# Reading the interface between a minibinder and tektin

The target is tektin from Rotaria sp. Silwood1, possibly a single domain of it: MKQAIECTRRSFDRHIYESKQAKQKLEDQLYDIDLLINQLEENIKNTEKGIHDKEQYLKLTRTRLDIRHKRPNVDLFYNAPQKCLIEEIRVIECQIQKRQEHLAESDVGLRNLNPDKLILEKDIETKTNTIFVDEVECNESLRRLISVEDW

The starting design is a 68-residue minibinder: DDELEEIPAAIIRQIKEVLKRLAKILSEEDSASPKERAKYAKEEEELFKQLKKLLKNLAPVWEKMDNQ

The two are predicted to dock like this:
């Protein structure tokens, strides 16, 4: 009789422990997704600021080139500083385009993460309820066994 | 397949590493030389491609987990 009670208790304890470990893994995944969402939002914000700063730089740089071309008796000699400036403009324009494409893809990715978060939250809620029900059943089963012992 | 629980974690870890590297590039590019900026731009483009792939791979994994 006492061995049956202890075997029952150990079996419930192992099952509940395993269920709690599975729940903890889901909670860790939810935490990771929340952190990922925050990091992706920060990347989007910083990338937008970087684009804005480069656009301001381009505006100034293009104005400098326009002033240079309007001088009387323009020196037609192509020189290294002017070539470097023109090439820099082309590189920055390409970089802005790539960053804009990245922002579009990141927005799609961010929108897809919200449904994934909801799925994990629902699974955690379900697992939590199952653990509670199992703990109630364990206590009820043990109470019945103890009552049968005439002590 | 025994790897279903680990696939989301590995993809998330790779995305976090990509985002950390992107943040470092953004913070360092203003003080970098022209040669270093060209290197950063090339690395950044490859990181954007990797991030796009990782984000697409993450979405189908979560859908499969939900259907089970």
């Amino acid at each position: 009789m006492k061995q049956a009670i202890e075997c029952t208790r150990r079996s419930f304890d192992r099952h509940i422990y395993e269920s709690k470990q599975a729940k903890q893994k889901l909670e860790d995944q939810l935490y990771d997704i929340d952190l990922l969402i925050n990091q992706l939002e920060e990347n989007i914000k910083n990338t937008e600021k970087g684009i804005h700063d480069k656009e301001q730089y381009l505006k100034l740089t293009r104005t400098r080139l326009d002033i240079r071309h309007k001088r009387p008796n323009v020196d037609l000699f192509y020189n290294a500083p002017q070539k470097c400036l023109i090439e820099e403009i082309r590189v920055i324009e390409c970089q802005i385009q790539k960053r804009q494409e990245h922002l579009a893809e990141s927005d799609v990715g961010l929108r897809n993460l919200n449904p994934d978060k909801l799925i994990l939250e629902k699974d955690i809620e379900t697992k939590t309820n199952t653990i509670f029900v199992d703990e109630v059943e364990c206590n009820e089963s043990l109470r019945r066994l103890i009552s049968v012992e005439d002590w | 397949d025994d790897e279903l629980e680990e696939i989301p974690a590995a993809i998330i870890r790779q995305i976090k590493e990509v985002l950390k590297r992107l943040a470092k590039i953004l913070s360092e590019e203003d003080s970098a030389s022209p040669k270093e900026r060209a290197k950063y731009a090339k690395e950044e483009e490859e990181l954007f491609k990797q991030l796009k792939k990782l984000l697409k791979n993450l979405a189908p994994v979560w859908e499969k987990m939900d259907n089970q």

All structures and binding outcomes here are computed predictions, not measurements.

The site lies along two helical stretches of the target. The binder's first helix lays Ile12 and Ile15 against target Leu36, Leu19 against target Gln39, Leu40 and Asn43, and Leu26 against target Asn46. Its second helix rests Phe48 on target Lys98, Arg99 and His102, with salt bridges on either side. From the third helix, Trp62 reaches target Asp116 and Leu120.

Each mutant is made from the best design so far, called the parent sequence, and compared with it. Mutations are always in the binder.

## 1. Positions 19, 48 and 51

This mutant changes leucine 19 to alanine, phenylalanine 48 to leucine and leucine 51 to alanine. According to the prediction, it binds far worse than the parent sequence. Leu19 and Phe48 pack against separate target helices, while Leu51 only grazes target His102 and Ser106. Shrinking them together probably removes too much nonpolar surface, though no reliable pose emerges to confirm this.

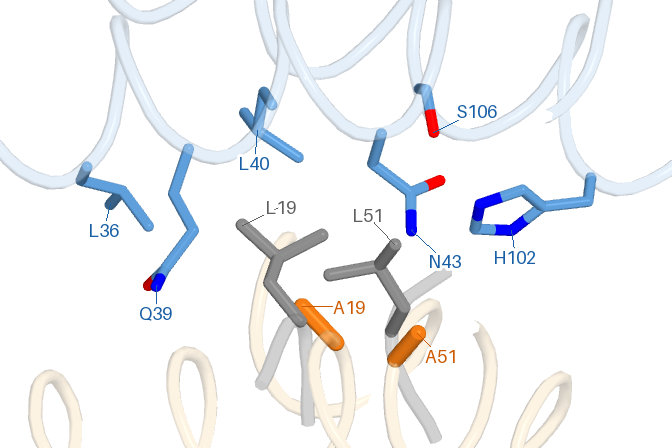
Leucine 19 to alanine and leucine 51 to alanine near target Leu40, Asn43 and His102, with old side chains gray, new ones orange and target residues blue. The close-ups each come from a single predicted structure, whose polar contacts are dashed; only those that persist from model to model count as bonds in the text.

## 2. Positions 20 and 62

Changing lysine 20 to serine and tryptophan 62 to leucine is predicted to make the binder stick far less tightly. Lys20 has no lasting target contact, whereas Trp62 hydrogen-bonds to target Asp116 and lies against Leu120. Leucine is smaller and cannot donate that bond, making position 62 the likelier cause, but the mutant cannot be placed with confidence.

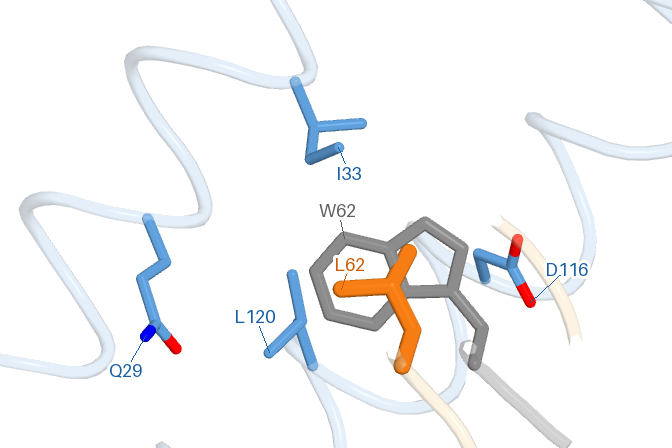
Tryptophan 62 to leucine near target Asp116 and Leu120.

## 3. Positions 44, 48 and 52

The combination of glutamate 44 to tyrosine, phenylalanine 48 to alanine and lysine 52 to serine is roughly neutral for predicted affinity, and is not kept. Tyr44 gives up a salt bridge to target Arg99 and a hydrogen bond to Gln95, but packs against Arg99 and His102. Ala48 still touches target His102, Ser52 replaces a salt bridge to target Glu105 with a hydrogen bond, and Leu26 gains contact with target Thr47. The ring added at 44 may compensate for the one lost at 48.

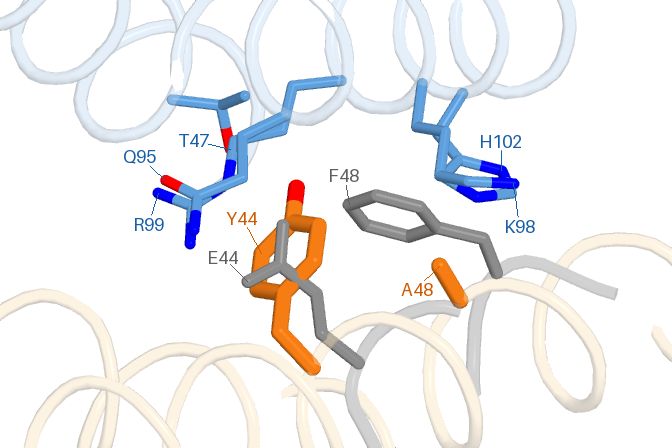
Glutamate 44 to tyrosine and phenylalanine 48 to alanine near target Lys98, Arg99 and His102.

## 4. Positions 41 and 62

Should the binder carry alanine 41 to phenylalanine and tryptophan 62 to glutamate, its affinity is expected to fall sharply. Phe41 packs more fully against target Gln95, and Leu58 reaches target Leu113. However, Glu62 loses the tryptophan's contacts, perhaps because target Asp116 repels another acid. The binder also loses the hydrogen bond from Glu44 to target Gln95, along with the packing of Leu26 on target Asn46 and Phe48 on target Lys98.

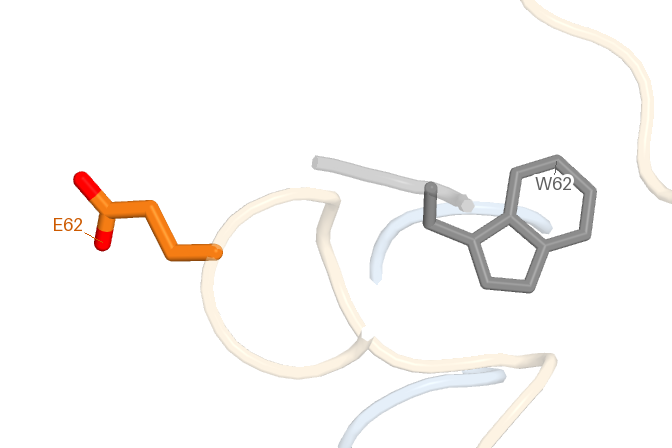
Tryptophan 62 to glutamate, with the old binder overlaid on the new pose and no target residue near enough to draw.

## 5. Positions 19, 26 and 48

Next come leucine 19 to phenylalanine, leucine 26 to serine and phenylalanine 48 to methionine. Predicted binding is far worse. The binder shifts: Phe19 now meets target Ile5, Thr8, Leu142 and Trp151, Met48 meets target Thr8 and Phe12, and Ser26 has no stable partner. Binder Ile12 and Lys16 lose their hold on target Leu36 and Asp32. The new shapes may fit the original site poorly, although no single mutation can be blamed.

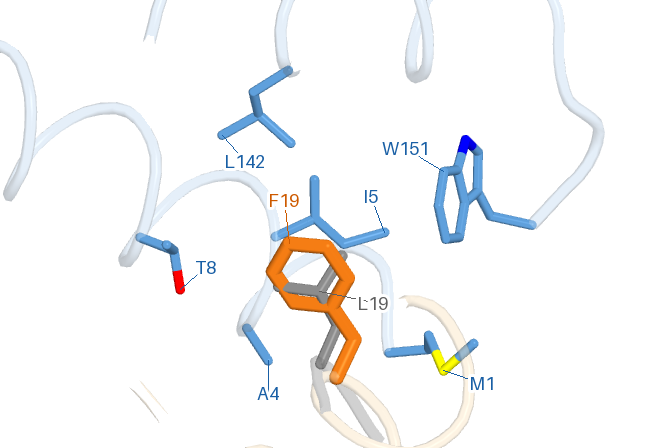
Leucine 19 to phenylalanine near target Ile5, Thr8, Leu142 and Trp151, with the old binder overlaid on the new pose.

## 6. Positions 48 and 51

Changing phenylalanine 48 to histidine and leucine 51 to lysine makes the modelled binder stick much less tightly. No dependable pose is found. In the parent sequence these residues face the region around target Lys98, Arg99 and His102, so a more polar ring and an added positive charge may be poor partners for that basic surface.

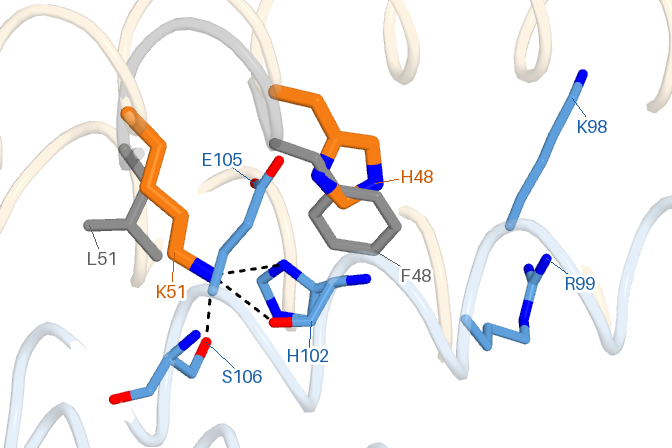
Phenylalanine 48 to histidine and leucine 51 to lysine near target Lys98, Arg99, His102 and Ser106.

## 7. Positions 29, 45 and 48

Together, glutamate 29 to tyrosine, glutamate 45 to alanine and phenylalanine 48 to valine greatly reduce predicted affinity. In the parent sequence, Glu29 pairs with target Lys54 and Arg99, and Glu45 with target Lys98. The mutant's placement is uncertain, but losing these acids along with the ring plausibly costs both electrostatic attraction and packing.

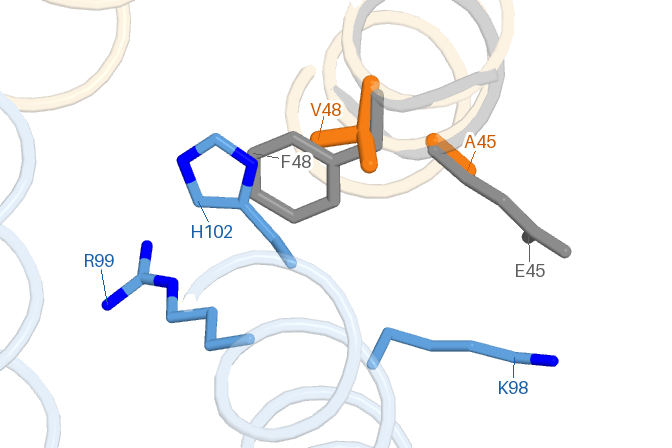
Phenylalanine 48 to valine and glutamate 45 to alanine, overlaid on the earlier pose near target Lys98, Arg99 and His102.

## 8. Positions 12 and 16

With isoleucine 12 to valine and lysine 16 to arginine, affinity is expected to drop steeply. Ile12 originally touches target Leu36, and Lys16 pairs with target Asp32. The mutant adopts a different pose, with Val12 on target Gly109 and Arg16 against target Asn112 and Leu113, bridging to Asp116. Both mutations are conservative, and the contacts do not explain why the binder moves.

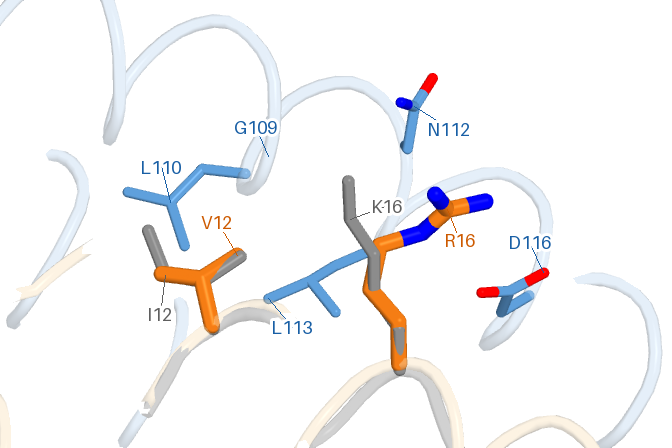
Lysine 16 to arginine and isoleucine 12 to valine near target Gly109, Leu113 and Asp116, with the old binder overlaid on the new pose.

## 9. Positions 12, 45 and 66

This mutant carries isoleucine 12 to lysine, glutamate 45 to aspartate and aspartate 66 to leucine. According to the prediction, it binds far worse, and its pose is unresolved. Lys12 would bring a charge against nonpolar target Leu36, while the shorter Asp45 might reach target Lys98 less easily. Asp66 only brushes target Ile119, so it has little contact to lose.

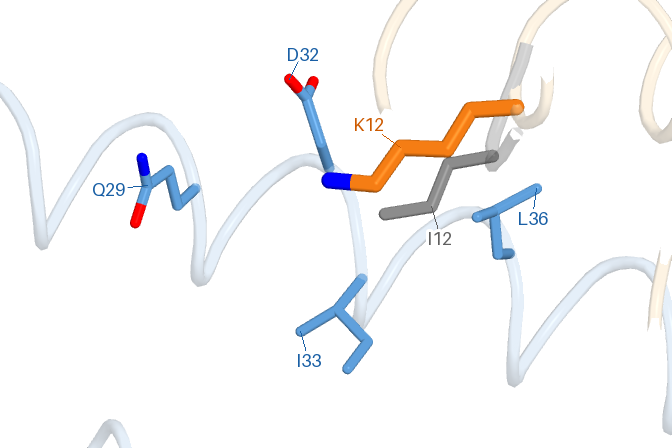
Isoleucine 12 to lysine near target Asp32, Ile33 and Leu36.

## 10. Positions 12 and 66

Put simply, isoleucine 12 to glutamate with aspartate 66 to glutamine makes predicted binding much looser. There is no trustworthy pose to inspect. Both charge signs at position 12 have now accompanied large losses, suggesting that target Leu36 needs a hydrophobic partner, although both mutants also alter position 66.

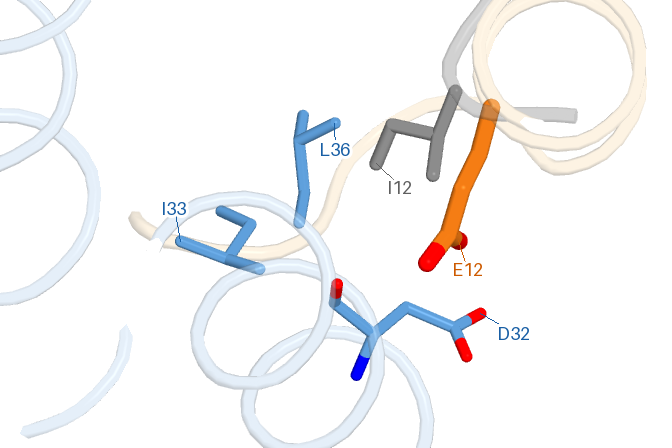
Isoleucine 12 to glutamate, overlaid on the earlier pose near target Asp32, Ile33 and Leu36.

## 11. Positions 22, 44 and 52

The mutations leucine 22 to isoleucine, glutamate 44 to asparagine and lysine 52 to histidine strongly reduce computed affinity, leaving no well-defined complex. Leu22 only skims target Asn43, while Glu44 and Lys52 form salt bridges to target Arg99 and Glu105. Mutant 3 gives up those same bridges without a net penalty, so the particular replacements probably matter, or else the branching of Ile22.

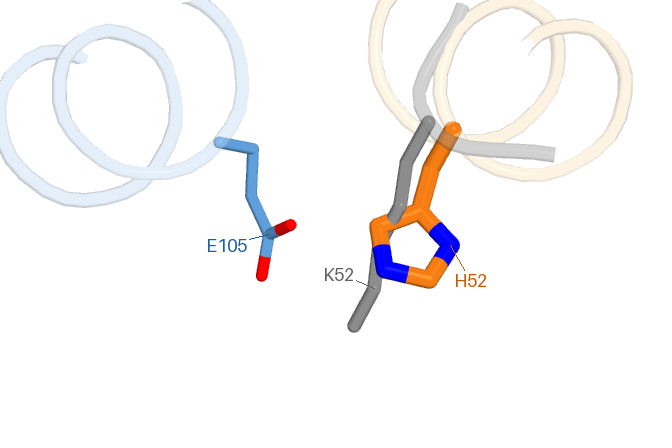
Lysine 52 to histidine, overlaid on the earlier pose beside target Glu105.

## 12. Positions 48 and 62

Should the binder carry phenylalanine 48 to aspartate and tryptophan 62 to leucine, its predicted affinity falls a long way. The mutant has no reliable placement. Aspartate might seem suited to target Lys98 and Arg99, but it cannot cover their hydrocarbon stems as a ring does. Leu62 also forfeits the hydrogen bond to target Asp116, so either mutation could contribute.

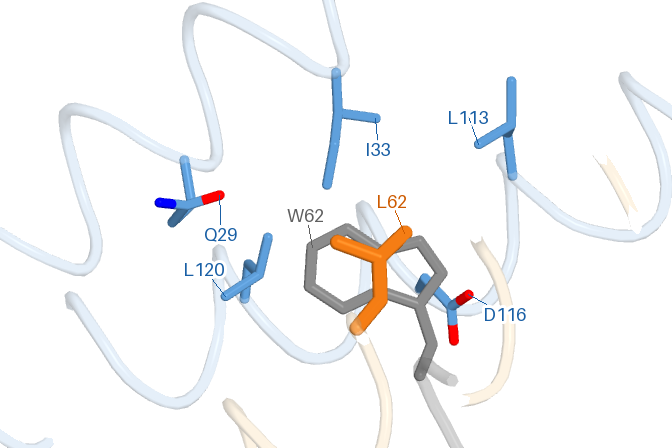
Tryptophan 62 to leucine near target Leu113, Asp116 and Leu120.

## 13. Positions 19, 22 and 29

Here the mutations are leucine 19 to arginine, leucine 22 to glutamate and glutamate 29 to glutamine. The mutant is predicted to bind worse. In a different pose, Arg19 forms salt bridges with target Glu87 and Glu88, while Glu22 touches target Val91 near the like charge of Glu88. Gln29 hydrogen-bonds to target Arg99 in place of the former salt bridges. The uncharged patch around target Leu40 and Asn43 probably accommodates the new charges poorly.

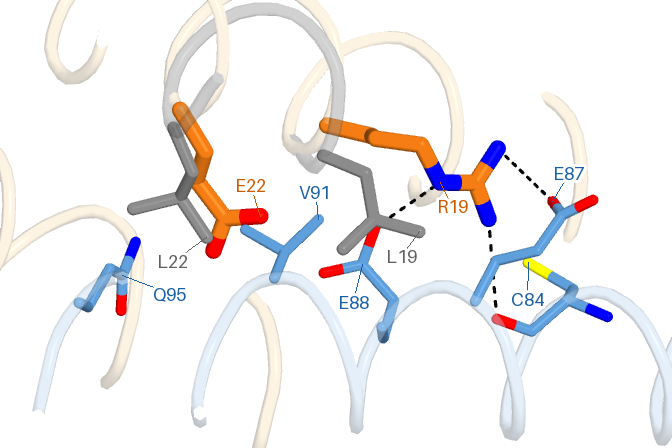
Leucine 19 to arginine and leucine 22 to glutamate near target Glu87, Glu88 and Val91, with the old binder overlaid on the new pose.

## 14. Positions 26 and 48

Changing leucine 26 to threonine and phenylalanine 48 to histidine is expected to make the binder stick far less tightly. Both put more polar groups at packing positions, facing target Asn46 and the Lys98 to His102 patch respectively. Threonine also favors helices less than leucine does. Without a credible pose, these explanations remain tentative.

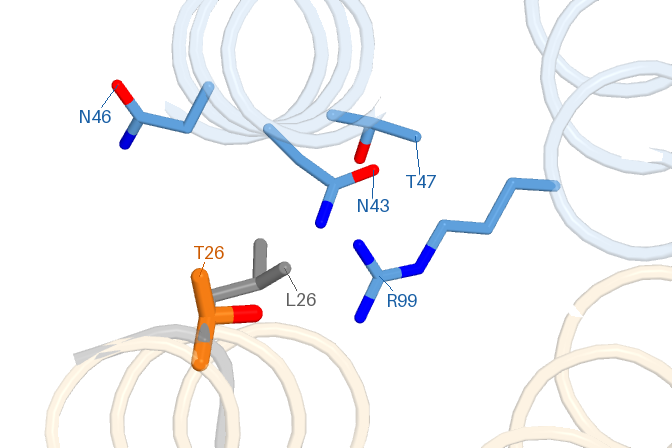
Leucine 26 to threonine, overlaid on the earlier pose near target Asn43, Asn46 and Thr47.

## 15. Positions 15 and 66

The pairing of isoleucine 15 to leucine and aspartate 66 to histidine enhances predicted affinity, and this mutant becomes the parent sequence. Leu15 preserves contact with target Leu36, and His66 packs against target Ile119, which aspartate hardly reaches. Elsewhere, Lys16 gains contact with target Gln39, while Glu44 loses its hydrogen bond to target Gln95. The added packing may explain the gain, but neither mutation is tested alone.

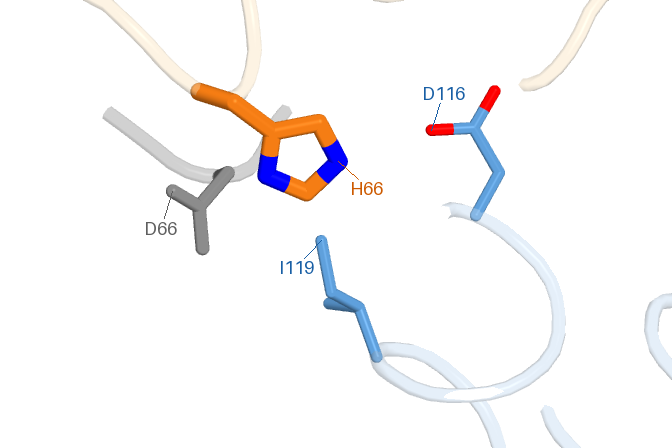
Aspartate 66 to histidine near target Asp116 and Ile119.

## 16. Positions 15, 16 and 59

With leucine 15 to alanine, lysine 16 to arginine and alanine 59 to histidine, affinity is expected to rise. Ala15 largely withdraws from target Leu36. Arg16 gives up the salt bridge to target Asp32, but lies along Leu35, Leu36 and Gln39 and hydrogen-bonds to Gln39. In a binder loop, where alanine has no lasting contact, His59 rests on target Asn112 and hydrogen-bonds to Asp116.

Arg16 also appears in mutant 8, so its value probably depends on its neighbors. All three mutations join His66 in the new parent sequence.

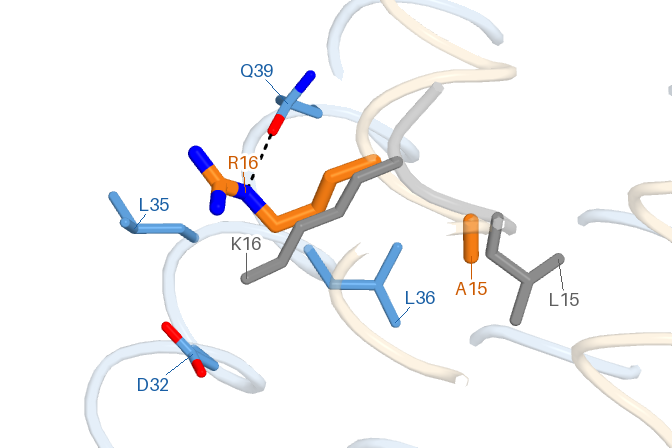
Lysine 16 to arginine and leucine 15 to alanine near target Asp32, Leu35, Leu36 and Gln39.

## 17. Positions 16 and 29

This mutant changes arginine 16 to valine and glutamate 29 to histidine. According to the prediction, it binds far worse than the parent sequence. Val16 still touches target Leu35 and Leu36 but loses the hydrogen bonding to Gln39. His29 gives up the salt bridge to target Arg99 and only grazes Lys54. Losing polar anchors at separate points along the first helix is the likely cost.

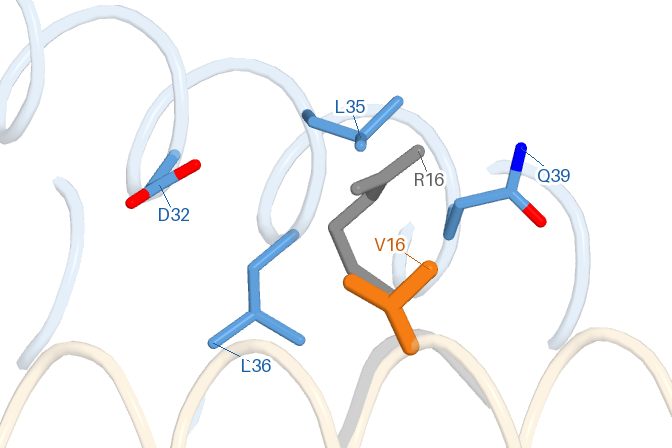
Arginine 16 to valine near target Leu35, Leu36 and Gln39.

## 18. Positions 4, 45 and 51

Changing leucine 4 to valine, glutamate 45 to tryptophan and leucine 51 to histidine leaves the modelled binder sticking about as before, so the parent sequence stays. Position 4 has no stable target contact either way. Trp45 keeps packing against target Lys98 without the salt bridge, and His51 meets target His102 more fully than leucine does. That gain may offset the lost charge pair.

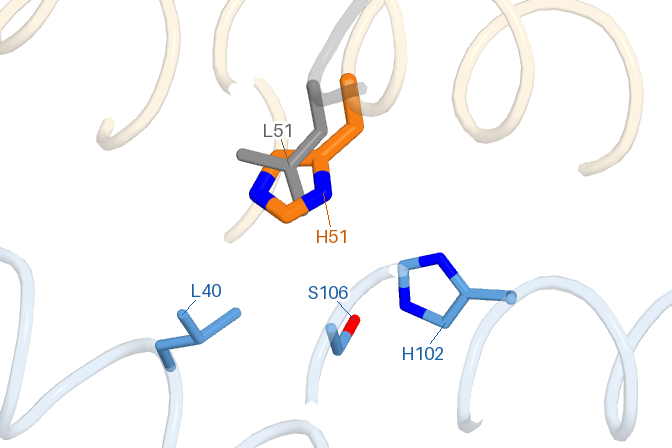
Leucine 51 to histidine near target Leu40, His102 and Ser106.

## What this target wants from a binder

The best design is mutant 16, which carries Ala15, Arg16, His59 and His66. It is predicted to bind better than the starting design, with a confidently modelled interface.

Its sequence is: DDELEEIPAAIIRQAREVLKRLAKILSEEDSASPKERAKYAKEEEELFKQLKKLLKNLHPVWEKMHNQ

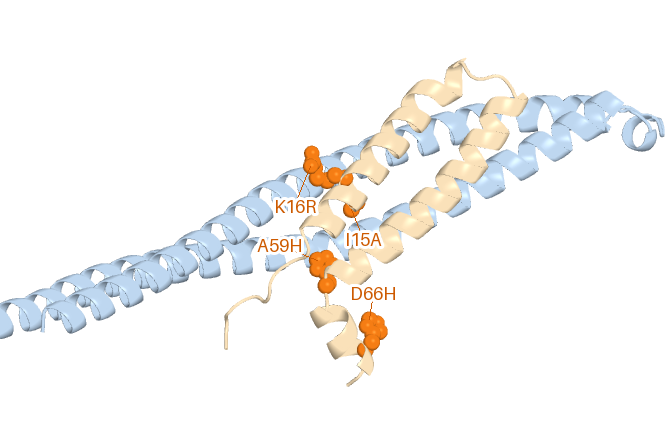
The whole final complex, with the target pale blue, the binder pale orange and side chains that differ from the start as orange spheres.

On the binder's first helix, the predictions favor hydrophobic Ile12, Leu19 and Leu26 along the target stretch from Asp32 to Asn46. Position 15 can be small, at least alongside Arg16, which both packs and hydrogen-bonds to target Gln39.

Across the site, they favor acids at binder positions 29 and 44 facing target Arg99, Phe48 against target Arg99 and His102, and Lys52 opposite target Glu105. Binder Glu45 pairs with target Lys98, though tryptophan is tolerated there in one combination. His59 extends the interface to target Asn112 and Asp116. Trp62 and His66 are retained, although neither is among the final design's main contacts.

The predictions argue against charges at 12 or 19, small polar residues at 26, leucine or glutamate at 62, and replacing Phe48 without supplying packing nearby. Because every mutant combines mutations, these preferences are inferred from groups of changes and may depend on the surrounding sequence.